# Editing a minibinder against a putative GAF sensor protein

The target is a putative GAF sensor protein from Acidobacteriota: MLAASRIDEVRQAVAELAQAAPTARDLMQQMVKALHERMLKYNWVGFYLLEPGADPPVLVLGAFEGAMTPHTRIPLNQGICGAAASSGRTVVVDDVSKDPRYLACSLETKSEIVVPVFVQGKVVGELDIDSHFSSAFTLEHQELVQYCAMLVGTKLEASGR

The starting design is a 63-residue minibinder: VSETEAYLATPEFPRVLDIYYISQFGGREGVARATPEELRRASERLLRLHLPELLEEWRAARR

Modelled complex:
Amino acid sequence: MLAASRIDEVRQAVAELAQAAPTARDLMQQMVKALHERMLKYNWVGFYLLEPGADPPVLVLGAFEGAMTPHTRIPLNQGICGAAASSGRTVVVDDVSKDPRYLACSLETKSEIVVPVFVQGKVVGELDIDSHFSSAFTLEHQELVQYCAMLVGTKLEASGR
Amino acid sequence: VSETEAYLATPEFPRVLDIYYISQFGGREGVARATPEELRRASERLLRLHLPELLEEWRAARR
């Protein structure tokens, strides 16, 4: 296919997954697999979800693809994931070696994006992607990842699951 | 020598392949446990899915 970019192809694929998936959990499982398989530079892809009723708030690892991580529970005051959830904003780090918020991740990670997932204007979780390439998350990639997070938020709102 | 052959001969390709293996097999330990057949299938998948992007980035880096 000469007319479509990889980002356009992936955008279409995740839209189809969202339409077909019976639950948000199923969507997240299929989405992390699709993103990880289709995007060379998305070397770890995972969803963290806020644990309902937790005080203080904590992000709990859900669906993911890539290497196992020790960060299965992340308090909102820690790391790049905590920063994104606390601020409600996308956080892009072009070089994790230069960011003091970076939690101990694999030695392979060089860049990271974290995008909050919203339901009815409230952060309920986030989509976290690590890359072994520096500066992997250019504007087009940021827009794609934000679209993916929006699809999950929409599915959660519709299904509650 | 084709452009593909030229790219595959660069030092960049082994680095990208190593990164791809680590990603596909869930870390360095997973790569160490992979069979030669599993590694071959992964390398073929890398080229089938990502070679056009790799060639374009390589061209851009040389401009």
């Amino acid at each position: 296919m000469l007319a479509a970019s990889r980002i356009d192809e992936v955008r279409q694929a995740v839209a189809e997954l969202a339409q077909a998936a019976p639950t948000a959990r199923d969507l997240m499982q299929q989405m992390v697999k699709a993103l990880h398989e289709r995007m060379l530079k998305y070397n770890w892809v995972g969803f963290y979800l806020l644990e309902p009723g937790a005080d203080p708030p904590v992000l709990v690892l859900g669906a993911f693809e890539g290497a196992m991580t020790p960060h299965t529970r992340i308090p909102l005051n820690q790391g790049i994931c905590g920063a994104a959830a606390s601020s409600g904003r996308t956080v892009v780090v072009d070089d994790v070696s230069k960011d003091p918020r970076y939690l101990a991740c694999s030695l392979e990670t060089k860049s990271e994006i974290v995008v909050p997932v919203f339901v009815q204007g409230k952060v309920v979780g986030e989509l976290d992607i690590d890359s072994h390439f520096s500066s992997a998350f250019t504007l087009e990639h940021q827009e794609l990842v934000q679209y993916c997070a929006m699809l999950v938020g929409t599915k959660l709102e519709a299904s509650g699951r | 020598v084709s452009e593909t052959e030229a790219y595959l001969a660069t030092p960049e390709f082994p680095r990208v392949l190593d990164i791809y293996y680590i990603s596909q097999f869930g870390g360095r330990e997973g790569v160490a446990r992979a069979t030669p057949e599993e590694l071959r299938r992964a390398s073929e998948r890398l080229l089938r899915l990502h070679l056009p992007e790799l060639l374009e980035e390589w061209r851009a880096a040389r401009r």

The target's site includes helical residues R6 and H36 to R38, the loop from M39 to Y42, strand residue N43, and loop residues G66, A67, E108, H132 and F133. All structures and binding effects here are computed, and no binder has been made or tested. Each candidate is compared with the baseline, the best design up to that point.

## Helix 4 and the nearby loop

What does L49M do to the starting design?

Predicted affinity is essentially unchanged, so the edit is not kept. Binder residue 49, in helix 4, hydrogen-bonds to target R6 through its backbone, which methionine offers just as leucine does.

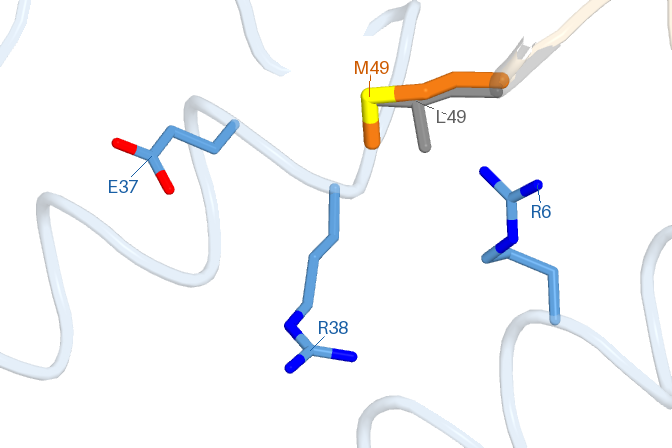
L49M near target R6, E37 and R38, with the old side chain gray, the new one orange and target residues blue. Each close-up shows one of several predicted models, with close polar atoms joined by dashes; the text follows the consensus of the predictions, so the two can differ.

How does G26D+L46W+E53L fare?

Computed binding goes down, and the baseline stays. Originally, binder loop residue G26 grazes target G66, A67 and M68, while in helix 4, L46 brushes target L40 and E53 brushes L40 and K41. The candidate cannot be placed reliably, so its contacts are unknown and no single edit can be blamed.

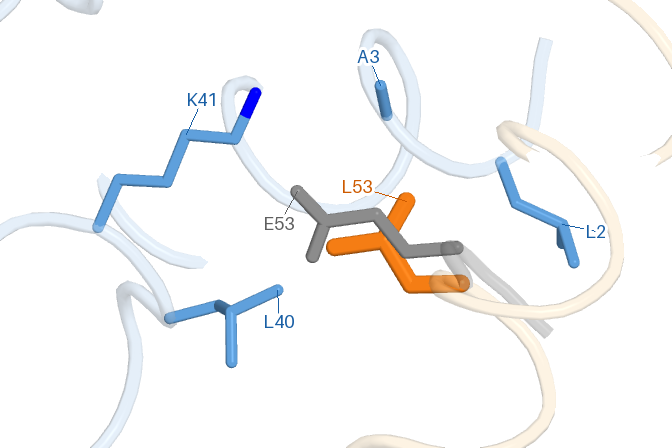
E53L with target L2, A3, L40 and K41.

What about L46F?

Predicted affinity holds about level, and the edit is dropped. The larger ring rests against target L40, and binder V16 and Y20 gain packing on target F133 and L40, respectively. However, binder E57 loses its salt bridge to target K41, perhaps cancelling those gains.

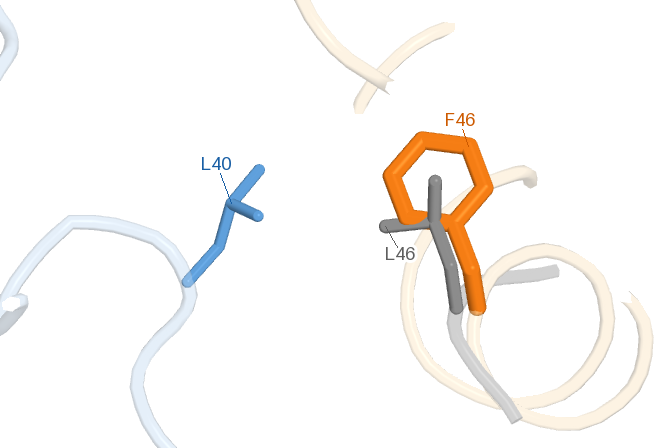
L46F beside target L40.

## Helix 2 and its surroundings

What happens with I19K?

Predicted affinity is much higher, and this becomes the baseline. In helix 2, isoleucine only packs against target H132 and F133. Lysine keeps that packing and adds hydrogen bonding with H132, involving the backbone of each partner. Its long carbon chain and polar tip probably suit this mix of rings and accessible backbone.

Binder V16, Y20 and R28 also gain packing on target F133, L40 and E108, respectively, although binder S23 gives up some hydrogen bonding to target H36 and N43.

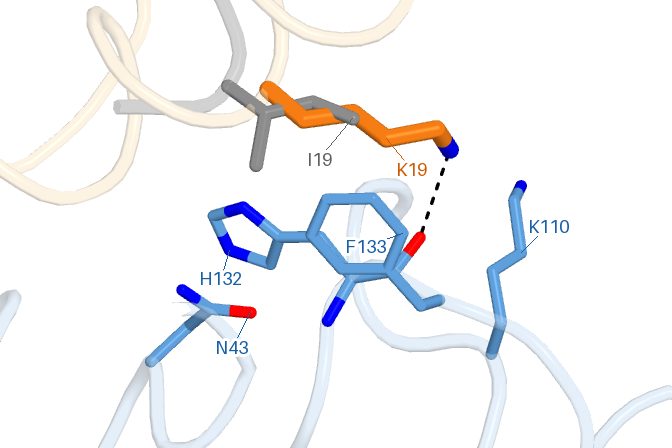
I19K with target N43, K110, H132 and F133.

How does Q24H+S43T compare with this baseline?

It is a poorer predicted binder and is set aside. Q24, in helix 2, skims target H36, whereas histidine finds no lasting contact here. Binder position 43, in helix 4, has no stable contact as either residue. Binder Y20 loses its packing on target L40, and binder H50 its hydrogen bond to target R6, suggesting an indirect effect.

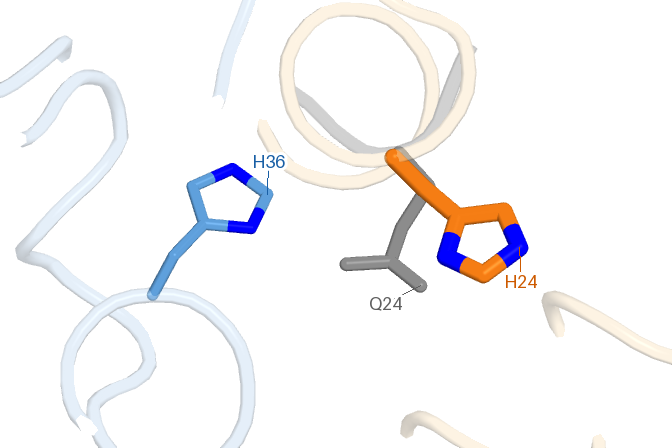
Q24H beside target H36.

What follows from S23T+G26P?

Predicted affinity decreases sharply, so neither edit is kept. Binder S23 hydrogen-bonds to target H36 and N43. Threonine retains the N43 bond but merely packs against H36, while the loop's new proline settles on target A67. Binder K19 loses the bond from its backbone to target H132, and binder R28 loses its packing and salt bridge with target E108. Threonine's extra methyl may crowd the site, though this pair cannot establish that.

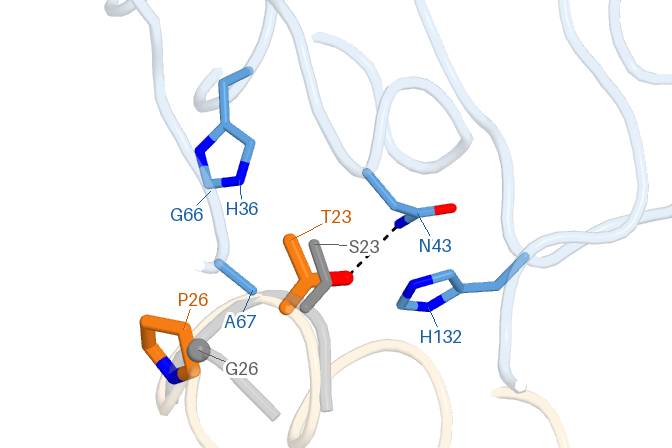
S23T+G26P with target H36, N43, G66, A67 and H132.

## Along both helices

What is the effect of H50Y?

Computed binding goes down steeply, leaving the baseline in place. In helix 4, histidine hydrogen-bonds to target R6 and packs on L40. Tyrosine lies against target R6, R38 and L40 and bonds to the E37 backbone instead, while binder E53 gains a salt bridge to R6. Despite this broader contact, the smaller ring and its bond to R6 appear to fit better.

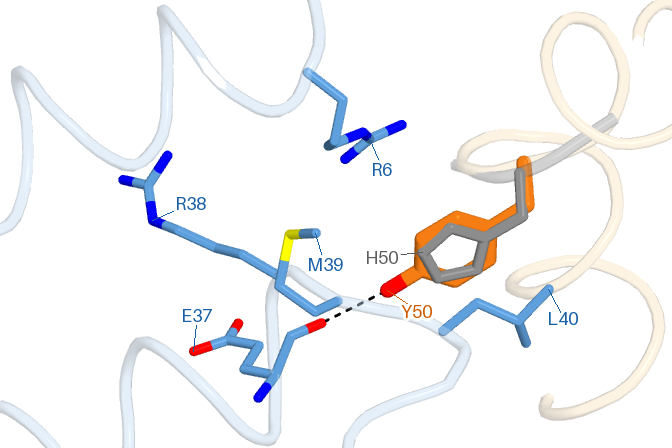
H50Y with target R6, E37, R38, M39 and L40.

How does K19R+L46I+E53M turn out?

The combination is computed to be strongly unfavorable and is discarded. It replaces the lysine bonded to target H132, plus binder residues lying lightly against target L40 and K41. Arginine keeps the charge with a broader tip, but without a dependable modelled complex, its effect cannot be separated from the others.

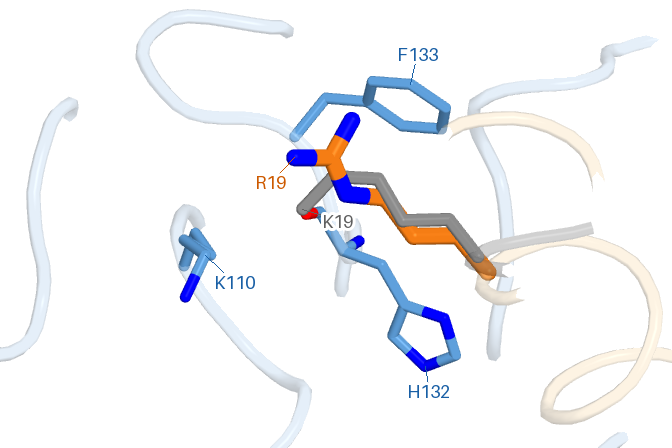
K19R with target K110, H132 and F133.

And E53Q+L54A+E57V?

Predicted affinity is far lower, so the baseline stands. In the baseline's helix 4, E53 lies near target L40 and K41, L54 packs on L40, and E57 pairs with K41. Removing both acids and shortening the leucine plausibly costs charge attraction and hydrophobic contact, although the candidate's placement is too uncertain to confirm this.

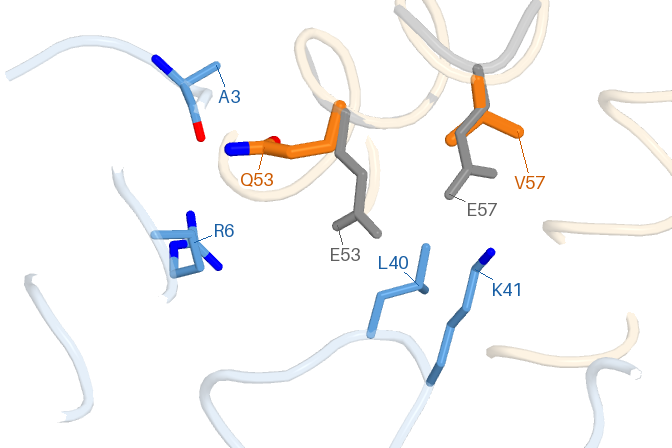
E53Q and E57V, laid onto the earlier design's pose, with target A3, R6, L40 and K41.

What does Q24H+G26P do?

Predicted affinity increases, and both edits join I19K in the baseline. Binder H24 now packs on target H36, and P26 on target G66 and A67, where the old residues made only glancing contact. Binder S23 regains its lost hydrogen bonds to H36 and N43, while binder R28 loses packing on target E108.

Proline may stiffen the loop in a useful shape, but neither edit is tried alone. Each appeared earlier in a poorer candidate, so the accompanying edits evidently matter.

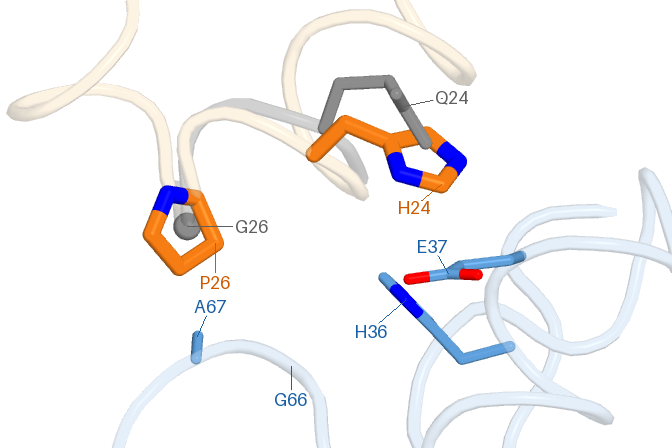
Q24H+G26P with target H36, E37, G66 and A67.

## Helix 4 and target L40 and K41

Where does S43T+L54V+E57D lead?

It is a much poorer predicted binder and is not adopted. The edits shorten the binder residues that pack on target L40 and pair with target K41, and add a methyl at a position without lasting target contact. No trustworthy binding arrangement emerges, leaving the cause open.

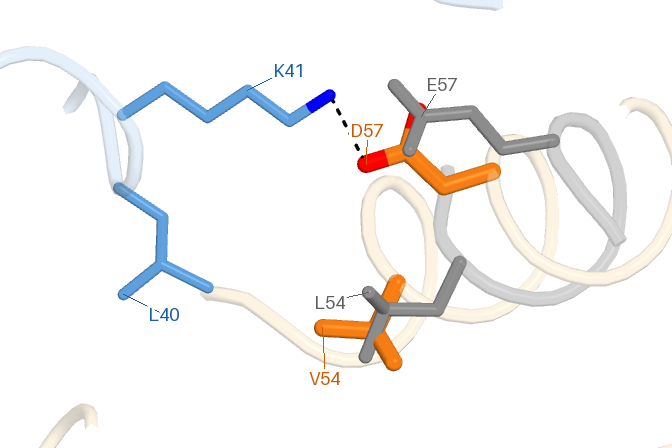
L54V and E57D with target L40 and K41.

What does S43T do alone?

Computed binding again goes down sharply, and serine stays. Neither residue holds a contact with the target, yet binder S23 loses hydrogen bonds to target H36 and the N43 backbone, and binder P26 leaves target G66. Binder H24 gains a bond to the H36 backbone. Branched threonine may disturb helix 4 and shift the binder, which would fit the decline in every candidate carrying it.

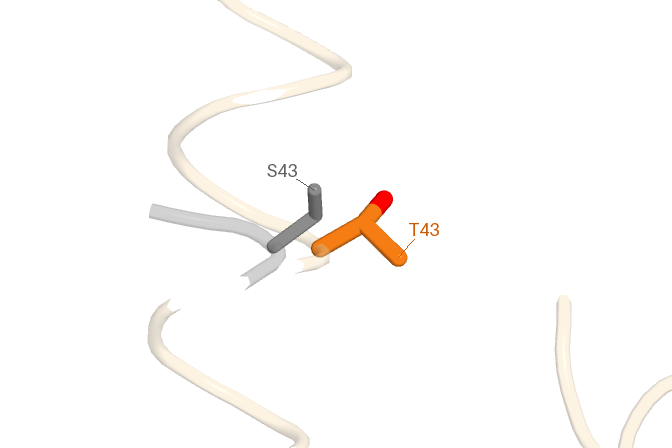
S43T, with no target residue close enough to be drawn.

And E57D alone?

Predicted affinity is much lower, so the baseline is unchanged. Aspartate keeps the salt bridge to target K41. Binder E53 also engages K41 and L40, and binder H24 bonds to the target H36 backbone. However, binder I22 loses target H132, and binder S23 loses bonds to H36 and the N43 backbone. In this setting, the shorter acid may pull helix 2 out of position.

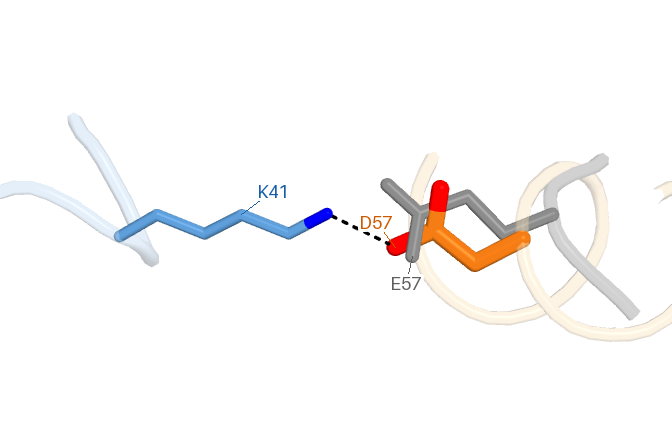
E57D beside target K41.

How does R48E+L54V+E57D fare?

This is a better predicted binder, and all three edits enter the baseline. D57 maintains the salt bridge to target K41, and V54 retreats from target L40 as binder E53 packs against it. Position 48, also in helix 4, has no persistent target contact with either charge.

The contacts do not explain the gain. E57D is unfavorable alone, as is L54V+E57D alongside S43T, so the result belongs to this combination.

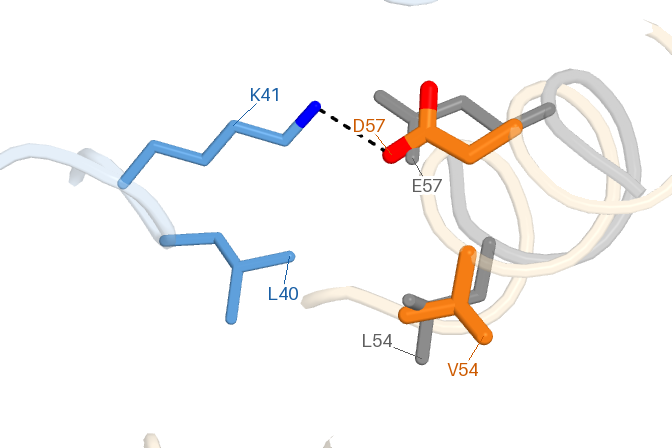
L54V and E57D with target L40 and K41.

## Helix 2 and target H36, N43, E108 and H132

What comes of I22R?

It is computed to be highly unfavorable and is not kept. Binder I22 packs against target E108 and H132. Arginine adds a salt bridge to E108 but abandons H132. Binder S23 also loses a bond to target H36, and binder P26 leaves target G66 and A67. New contacts from binder Y20 to target L40 and binder H24 to the H36 backbone apparently cannot compensate.

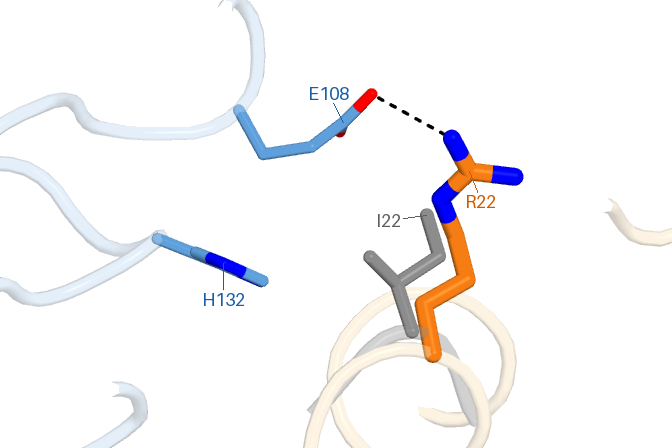
I22R with target E108 and H132.

What about I22A+S23G?

Predicted affinity decreases greatly, and the baseline remains. Alanine hardly reaches target E108 and H132. Glycine keeps only its backbone bond to target H36, losing serine's other links to H36 and N43. Binder Y20 and H24 gain the same contacts as with I22R, but binder P26 loses its packing and R28 its salt bridge. Both truncations plausibly contribute.

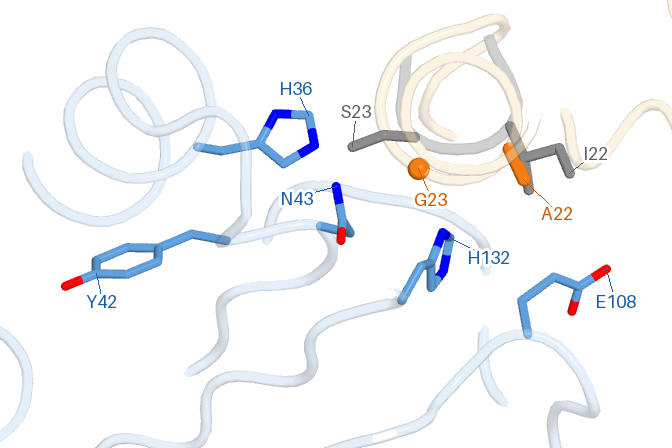
I22A+S23G with target H36, Y42, N43, E108 and H132.

## The resulting design

The best design carries I19K+Q24H+G26P+R48E+L54V+E57D. Its predicted affinity is far higher than the starting design's, and its interface is modelled with confidence.

Its sequence is: VSETEAYLATPEFPRVLDKYYISHFPGREGVARATPEELRRASERLLELHLPEVLEDWRAARR

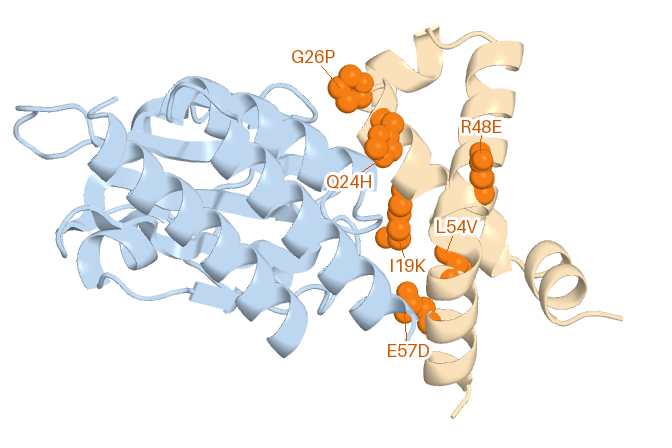
The whole final complex, with the target pale blue, the binder pale orange and side chains that differ from the start as orange spheres.

## What this target wants from a binder

Along binder helix 2, the predictions most clearly favor lysine at 19, which combines packing on target H132 and F133 with hydrogen bonding to H132. They also favor a branched hydrophobic residue at 22 against target E108 and H132, and a small hydroxyl side chain at 23 for target H36 and N43. Binder H24 and P26 are favored as a pair, covering target H36, G66 and A67. Binder V16 packs on target F133, and binder R28 supplies a positive partner for target E108.

Along helix 4, the predictions favor histidine at 50 for target R6 and L40, supported by the backbone of binder residue 49 and packing from binder E53. An acid at 57 pairs with target K41, but aspartate is favored only together with R48E+L54V.

The predictions argue against arginine at 22, tyrosine at 50, threonine at 43, and combinations that alter S23 or remove the acid at 53. An added contact or salt bridge can still accompany lower predicted affinity, so each edit needs judging across the whole interface.